Designing a nanobody against a DUF5678 domain-containing protein

The target is a DUF5678 domain-containing protein, or possibly one domain of it, with this sequence: MKENMQNNLDLATMDSWYADHFEELLEKYAGKAIAVLNNEVVAVADTEQEADQLAREEHPNQVPLVLAIPTEEELVCLL

The binder is a 124-residue nanobody that starts as: QVQLVESGGGLVQTGDSLRLSCAASGRTSDIYAMGWFRQAPGKERELVAAITWRFGITYYADFAKGRFTISRDNAKNMLYLRMSSLKPEDTAVYYCAAADSSGSDLLLGNPAYWGQGTQVTVSS

Numbering is sequential along each chain. The target's site combines a helical face around Leu11, Asp15 and Tyr18, a nonpolar strand from Leu65 to Leu67, and the charged residues Glu48 and Arg56. The nanobody meets it mainly through CDR2, the second of its three binding loops.

Every structure and outcome here is computed, not measured. Each trial makes one or more swaps in the parent, the best design so far.

Trial 1 combines R54M, G56L, I57N and Y59W in CDR2, and predicted affinity diminishes. In the parent, binder Ile57 and Tyr59 cover target Met14, Val63, Leu65 and Leu67. A polar asparagine may suit this greasy surface poorly, but the variant cannot be placed reliably, and no swap can be singled out.

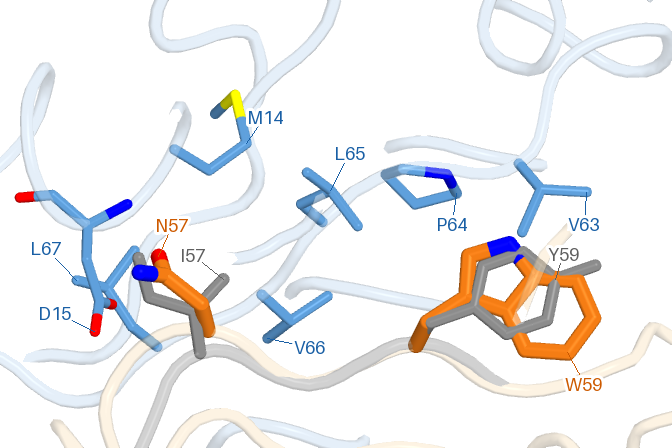
I57N and Y59W overlaid on the parent's pose near target Met14 and Val63 to Leu67, with old side chains gray, new ones orange and target residues blue. Throughout, dashed lines are the polar contacts of just the one model drawn; only those that persist from model to model count as bonds in the text.

In trial 2, the computed call for G56A is no change, so the parent stays. Like glycine, the CDR2 alanine only grazes target Glu48, Val66 and Leu67. The added methyl group apparently fits without contributing much.

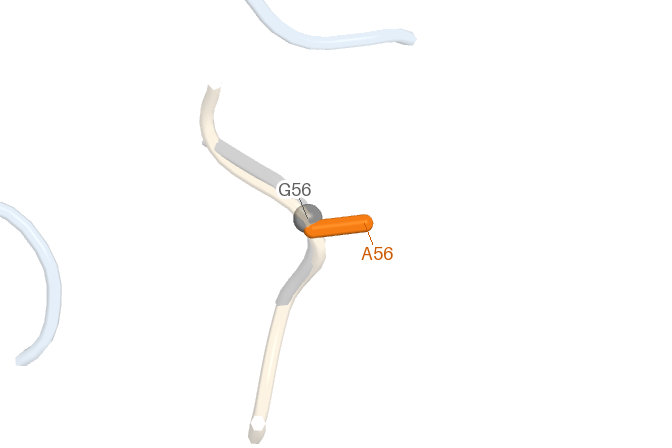
G56A, with no target residue close enough to be drawn.

When trial 3 makes Y32F in CDR1, predicted affinity is preserved. Without its hydroxyl, the ring still lies against target Leu11 and Ala12 and also reaches Asp15. Binder Ala33, Thr52 and Ile57 lose some packing, perhaps offsetting that addition. The swap is not kept.

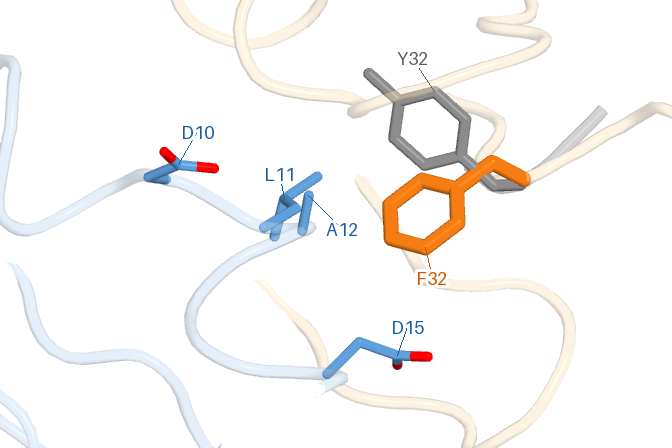
Y32F beside target Leu11, Ala12 and Asp15.

Trial 4 brings F55K, T58V, Y59S and L107W, and the modelled verdict is destabilizing for binding. The binder gives up the Phe55 ring against target Asp15, Tyr18 and Ala19, and the Tyr59 ring against target Val63 and Leu65. Losing those broad surfaces is a plausible cost, though the new arrangement is uncertain.

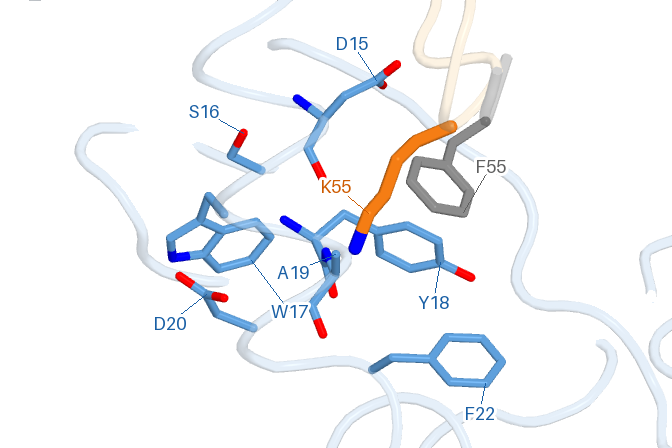
F55K overlaid on the parent's pose near target Asp15, Tyr18 and Ala19.

For T58R and L107I in trial 5, the model predicts improved binding. Binder Arg58 keeps threonine's backbone-to-backbone hydrogen bond with target Val66, while its long, positive side chain forms a salt bridge with target Glu48. In CDR3, Ile107 touches target Leu9 as well as Leu11. Either swap could help, and both enter the parent.

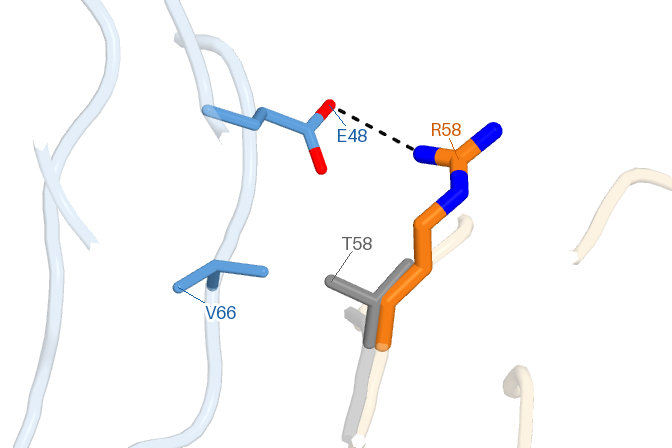
T58R beside target Glu48 and Val66.

Trial 6 makes R58T, S101P, D105N and I107L, and predicted affinity falls below the parent's. The bridge to target Glu48 disappears, which seems the likeliest cause. Binder Pro101 makes no lasting contact, and Asn105 only skims the target. Binder Leu107 also reaches target Leu9 here, so that contact does not require isoleucine.

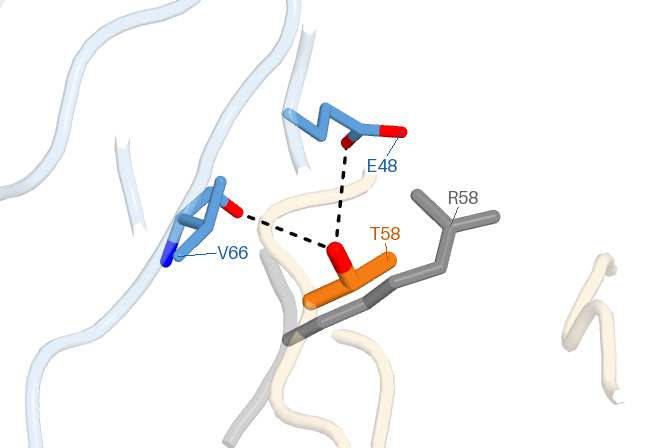
R58T beside target Glu48 and Val66.

In trial 7, the computed call for I57D is a large loss. Binder Ile57 nestles among target Met14, Leu65 and Leu67, whereas the variant finds no convincing placement. Burying aspartate there would probably strip water from a charge without offering it a partner.

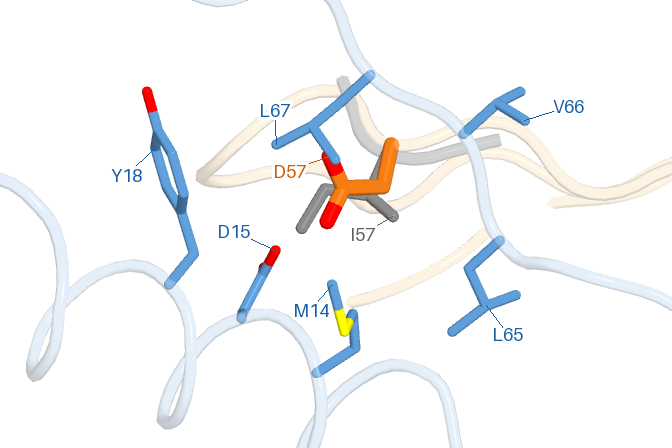
I57D overlaid on the parent's pose near target Met14, Leu65 and Leu67.

With A33R and I57M in trial 8, predicted affinity drops steeply. The binder's small Ala33 rests against target Leu11, where arginine may be too bulky and polar. Methionine keeps binder position 57 nonpolar but is longer and unbranched. Without a dependable structure, both explanations remain open.

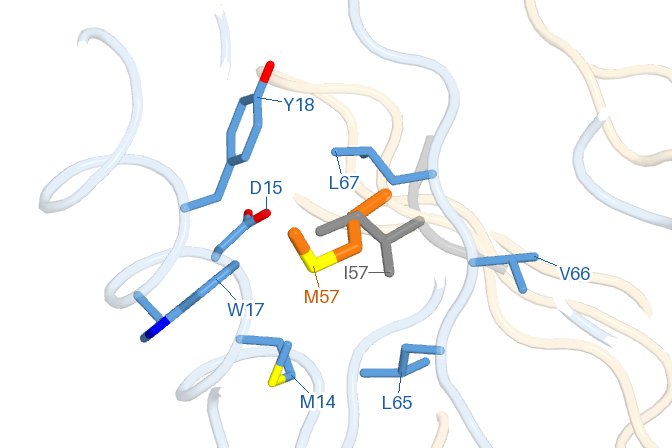
I57M near target Met14, Leu65 and Leu67.

Trial 9 makes I57V alone, and the predicted effect is weaker binding. Valine is one carbon smaller and may underfill the space among target Met14, Leu65 and Leu67, although its position is uncertain. Being nonpolar is apparently not enough here.

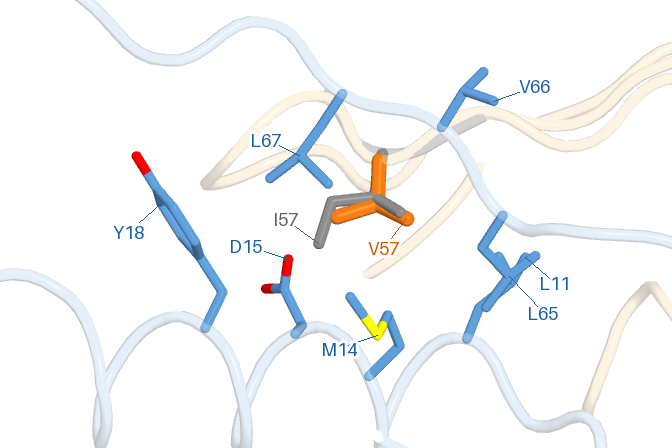
I57V near target Met14, Leu65 and Leu67.

For Y32F, A99G, S101P and D105S in trial 10, the model predicts severely impaired binding and leaves the complex unresolved. Y32F was neutral earlier, and binder Ala99 and Ser101 had no stable contacts to lose. Glycine and proline may instead disturb the shape of CDR3, while serine replaces an aspartate beside target Asp10.

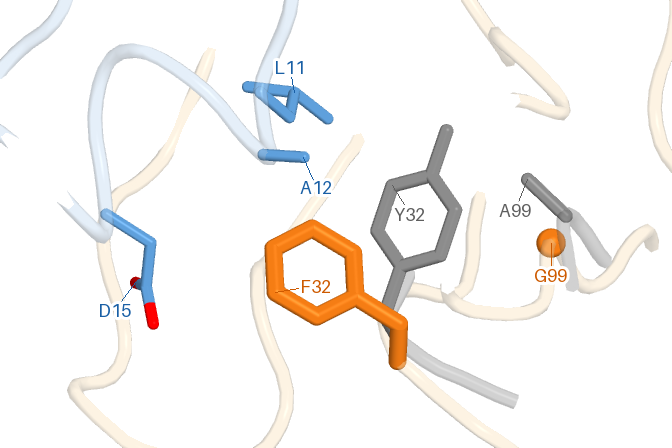
Y32F and A99G, with target Leu11, Ala12 and Asp15.

Trial 11 pairs A33I with I57A, and expected affinity is diminished. The binder gains bulk beside target Leu11 and loses most of the side chain that met target Met14, Leu65 and Leu67. A cavity would fit the valine result, but the new contacts cannot be trusted.

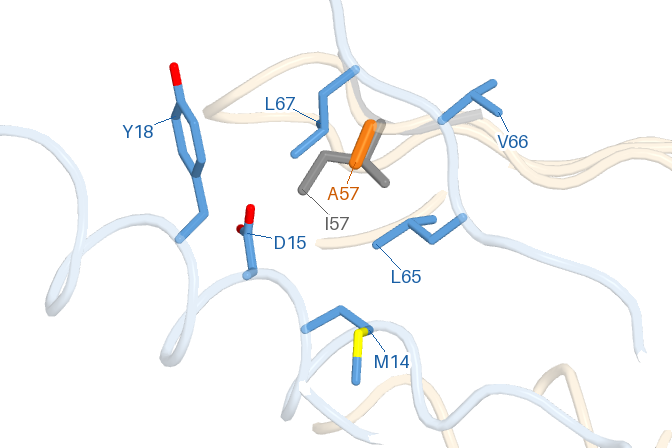
I57A near target Met14, Leu65 and Leu67.

In trial 12, the computed call for R54L is a gain, and the swap is kept. The CDR2 arginine only brushed target Asp15, despite their opposite charges. Leucine settles against it, and the backbones of binder residues 54 and 55 now hydrogen-bond to it. The loop may simply sit better with leucine.

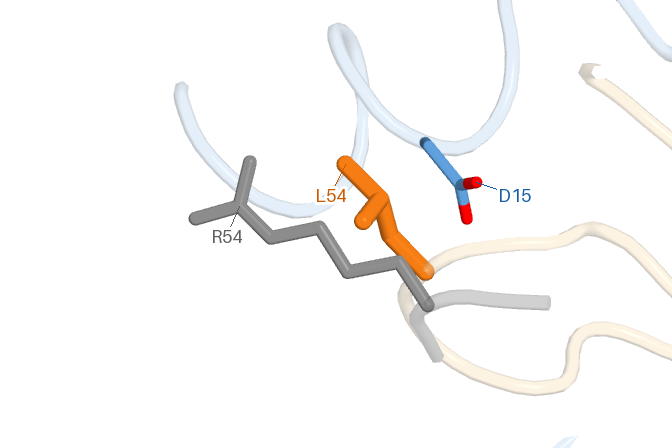
R54L beside target Asp15.

When trial 13 makes G56N and D105N, predicted affinity climbs, and both swaps carry forward. Binder position 56 still only grazes target Asp15 and Val66. In CDR3, neutral asparagine removes a negative charge close to target Asp10 and forms no steady contact itself. Relief of repulsion is plausible, though this pair does not isolate it.

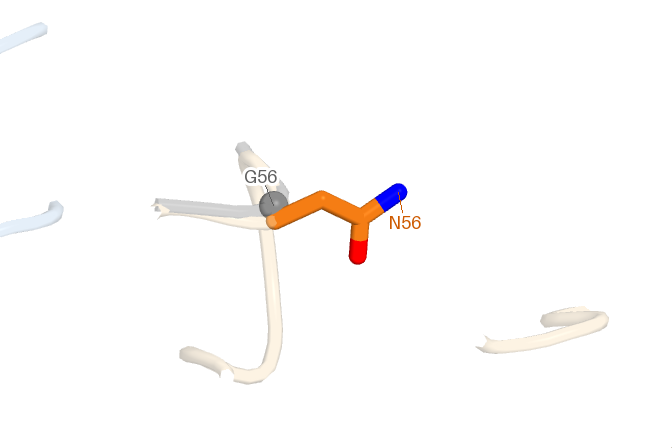
G56N, with no target residue near enough to appear.

Trial 14 introduces F55Y and R58E, and the modelled verdict is less stable binding. Binder Tyr55 keeps phenylalanine's contacts. Binder Glu58 retains the backbone bond to target Val66 but now faces target Glu48 with a like charge. Turning attraction into repulsion probably explains the loss.

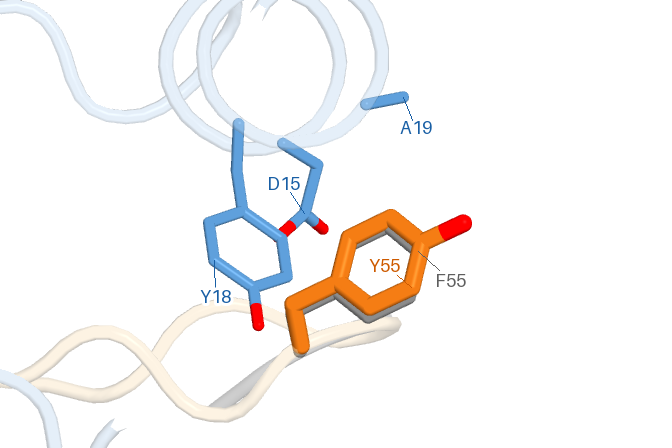
F55Y beside target Asp15, Tyr18 and Ala19.

For A33T, W53R, R58Y and N105V in trial 15, the model predicts much poorer binding, with no reliable placement. Tyrosine cannot reproduce the salt bridge to target Glu48. Replacing binder Trp53, whose backbone bonds to target Asp15, may also unsettle CDR2.

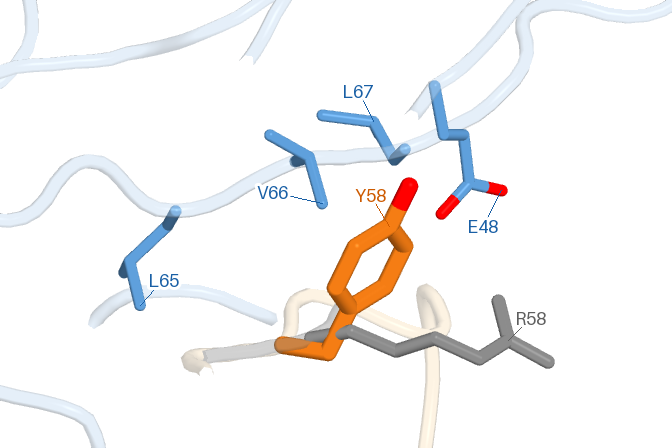
R58Y overlaid on the parent's pose near target Glu48 and Val66.

Trial 16 makes R58T and L108A, and predicted affinity declines. Binder position 108 has no persistent target contact before or after. Threonine still bonds to target Val66 but loses Glu48, which strengthens the case for the salt bridge.

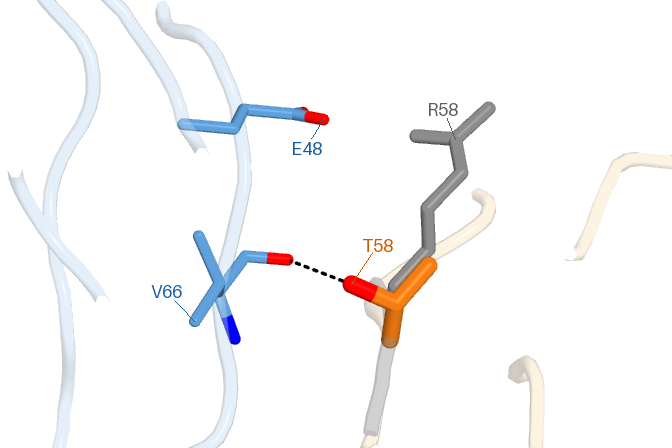
R58T with target Glu48 and Val66.

In trial 17, the computed call for Y32S, L54R, R58T and I107L is a large loss. The bridge to target Glu48 goes again, and serine gives up the CDR1 ring's packing against target Leu11 and Ala12. Both may contribute. Binder Leu107 and Arg54 keep their predecessors' contacts, so contacts alone do not explain leucine's earlier advantage at position 54.

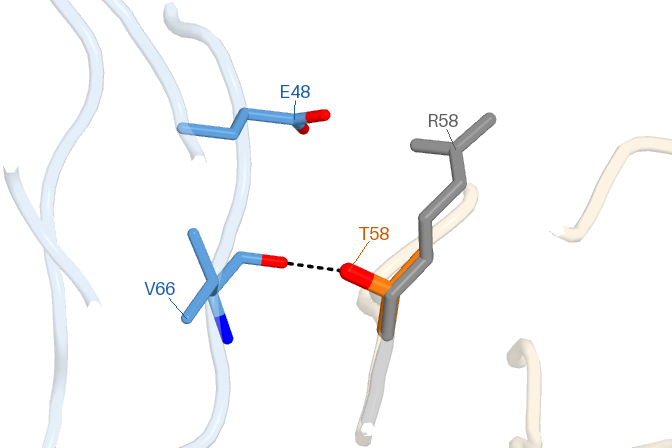
R58T near target Glu48 and Val66.

With I31R, A33P, F55Y and L108K in trial 18, predicted affinity rises, and all four are kept. Binder Pro33 covers target Leu11 and Ala12 as binder Tyr32 releases them. Binder Asn105 now hydrogen-bonds to the backbone of target Leu9 and rests against target Asp10. Among the other binder swaps, Arg31 makes no steady contact, Tyr55 loses target Ala19, and Lys108 brushes target Asn8. Compact, rigid proline may improve the fit, but the credit cannot be divided.

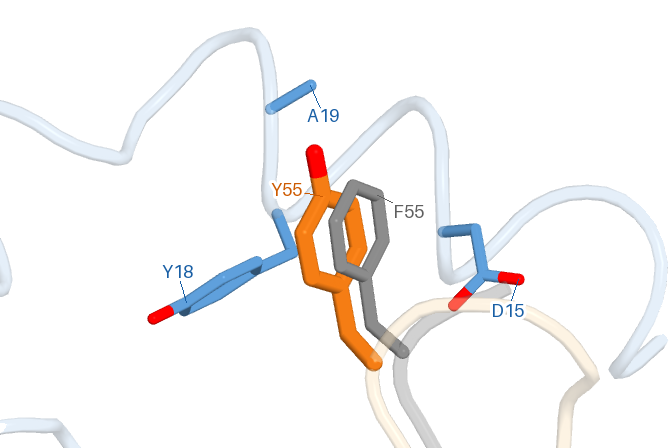
F55Y with target Asp15, Tyr18 and Ala19.

This last variant is the best overall, with a confidently modelled interface and far better predicted binding than the start. It carries I31R, A33P, R54L, F55Y, G56N, T58R, D105N, L107I and L108K, giving: QVQLVESGGGLVQTGDSLRLSCAASGRTSDRYPMGWFRQAPGKERELVAAITWLYNIRYYADFAKGRFTISRDNAKNMLYLRMSSLKPEDTAVYYCAAADSSGSNLIKGNPAYWGQGTQVTVSS

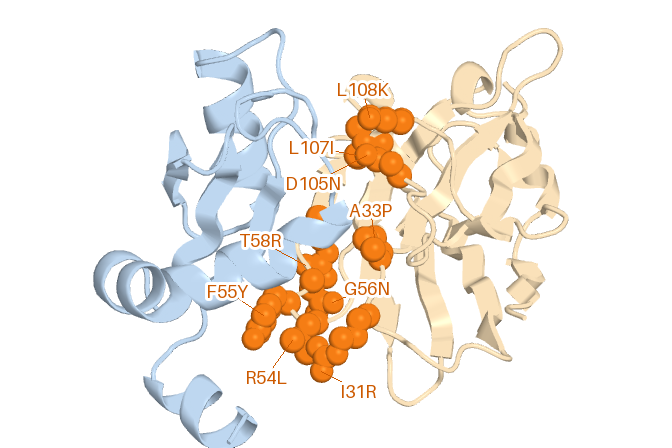
The final complex, with the target pale blue, the binder pale orange and side chains changed from the start as orange spheres.

The predictions favor a binder anchored by CDR2. Position 57 prefers isoleucine against target Met14, Leu65 and Leu67, with binder Tyr59 extending that nonpolar contact. Position 58 does best as arginine, bridging to target Glu48 while its backbone pairs with target Val66. Binder Thr52 and the backbone of residues 53 to 55 hydrogen-bond to target Asp15, with leucine favored at 54 and an aromatic ring retained at 55.

Around this core, the favored design sets nonpolar binder residues 33 and 107 against target Leu11 and a neutral residue 105 beside target Asp10. It also keeps the salt bridge from binder Asp62 to target Arg56, which no swap tests. The predictions argue against shrinking or charging binder position 57 and, less directly, against bulk at 33, stripping the interface of its rings, or placing acidic side chains beside target Asp10 and Glu48.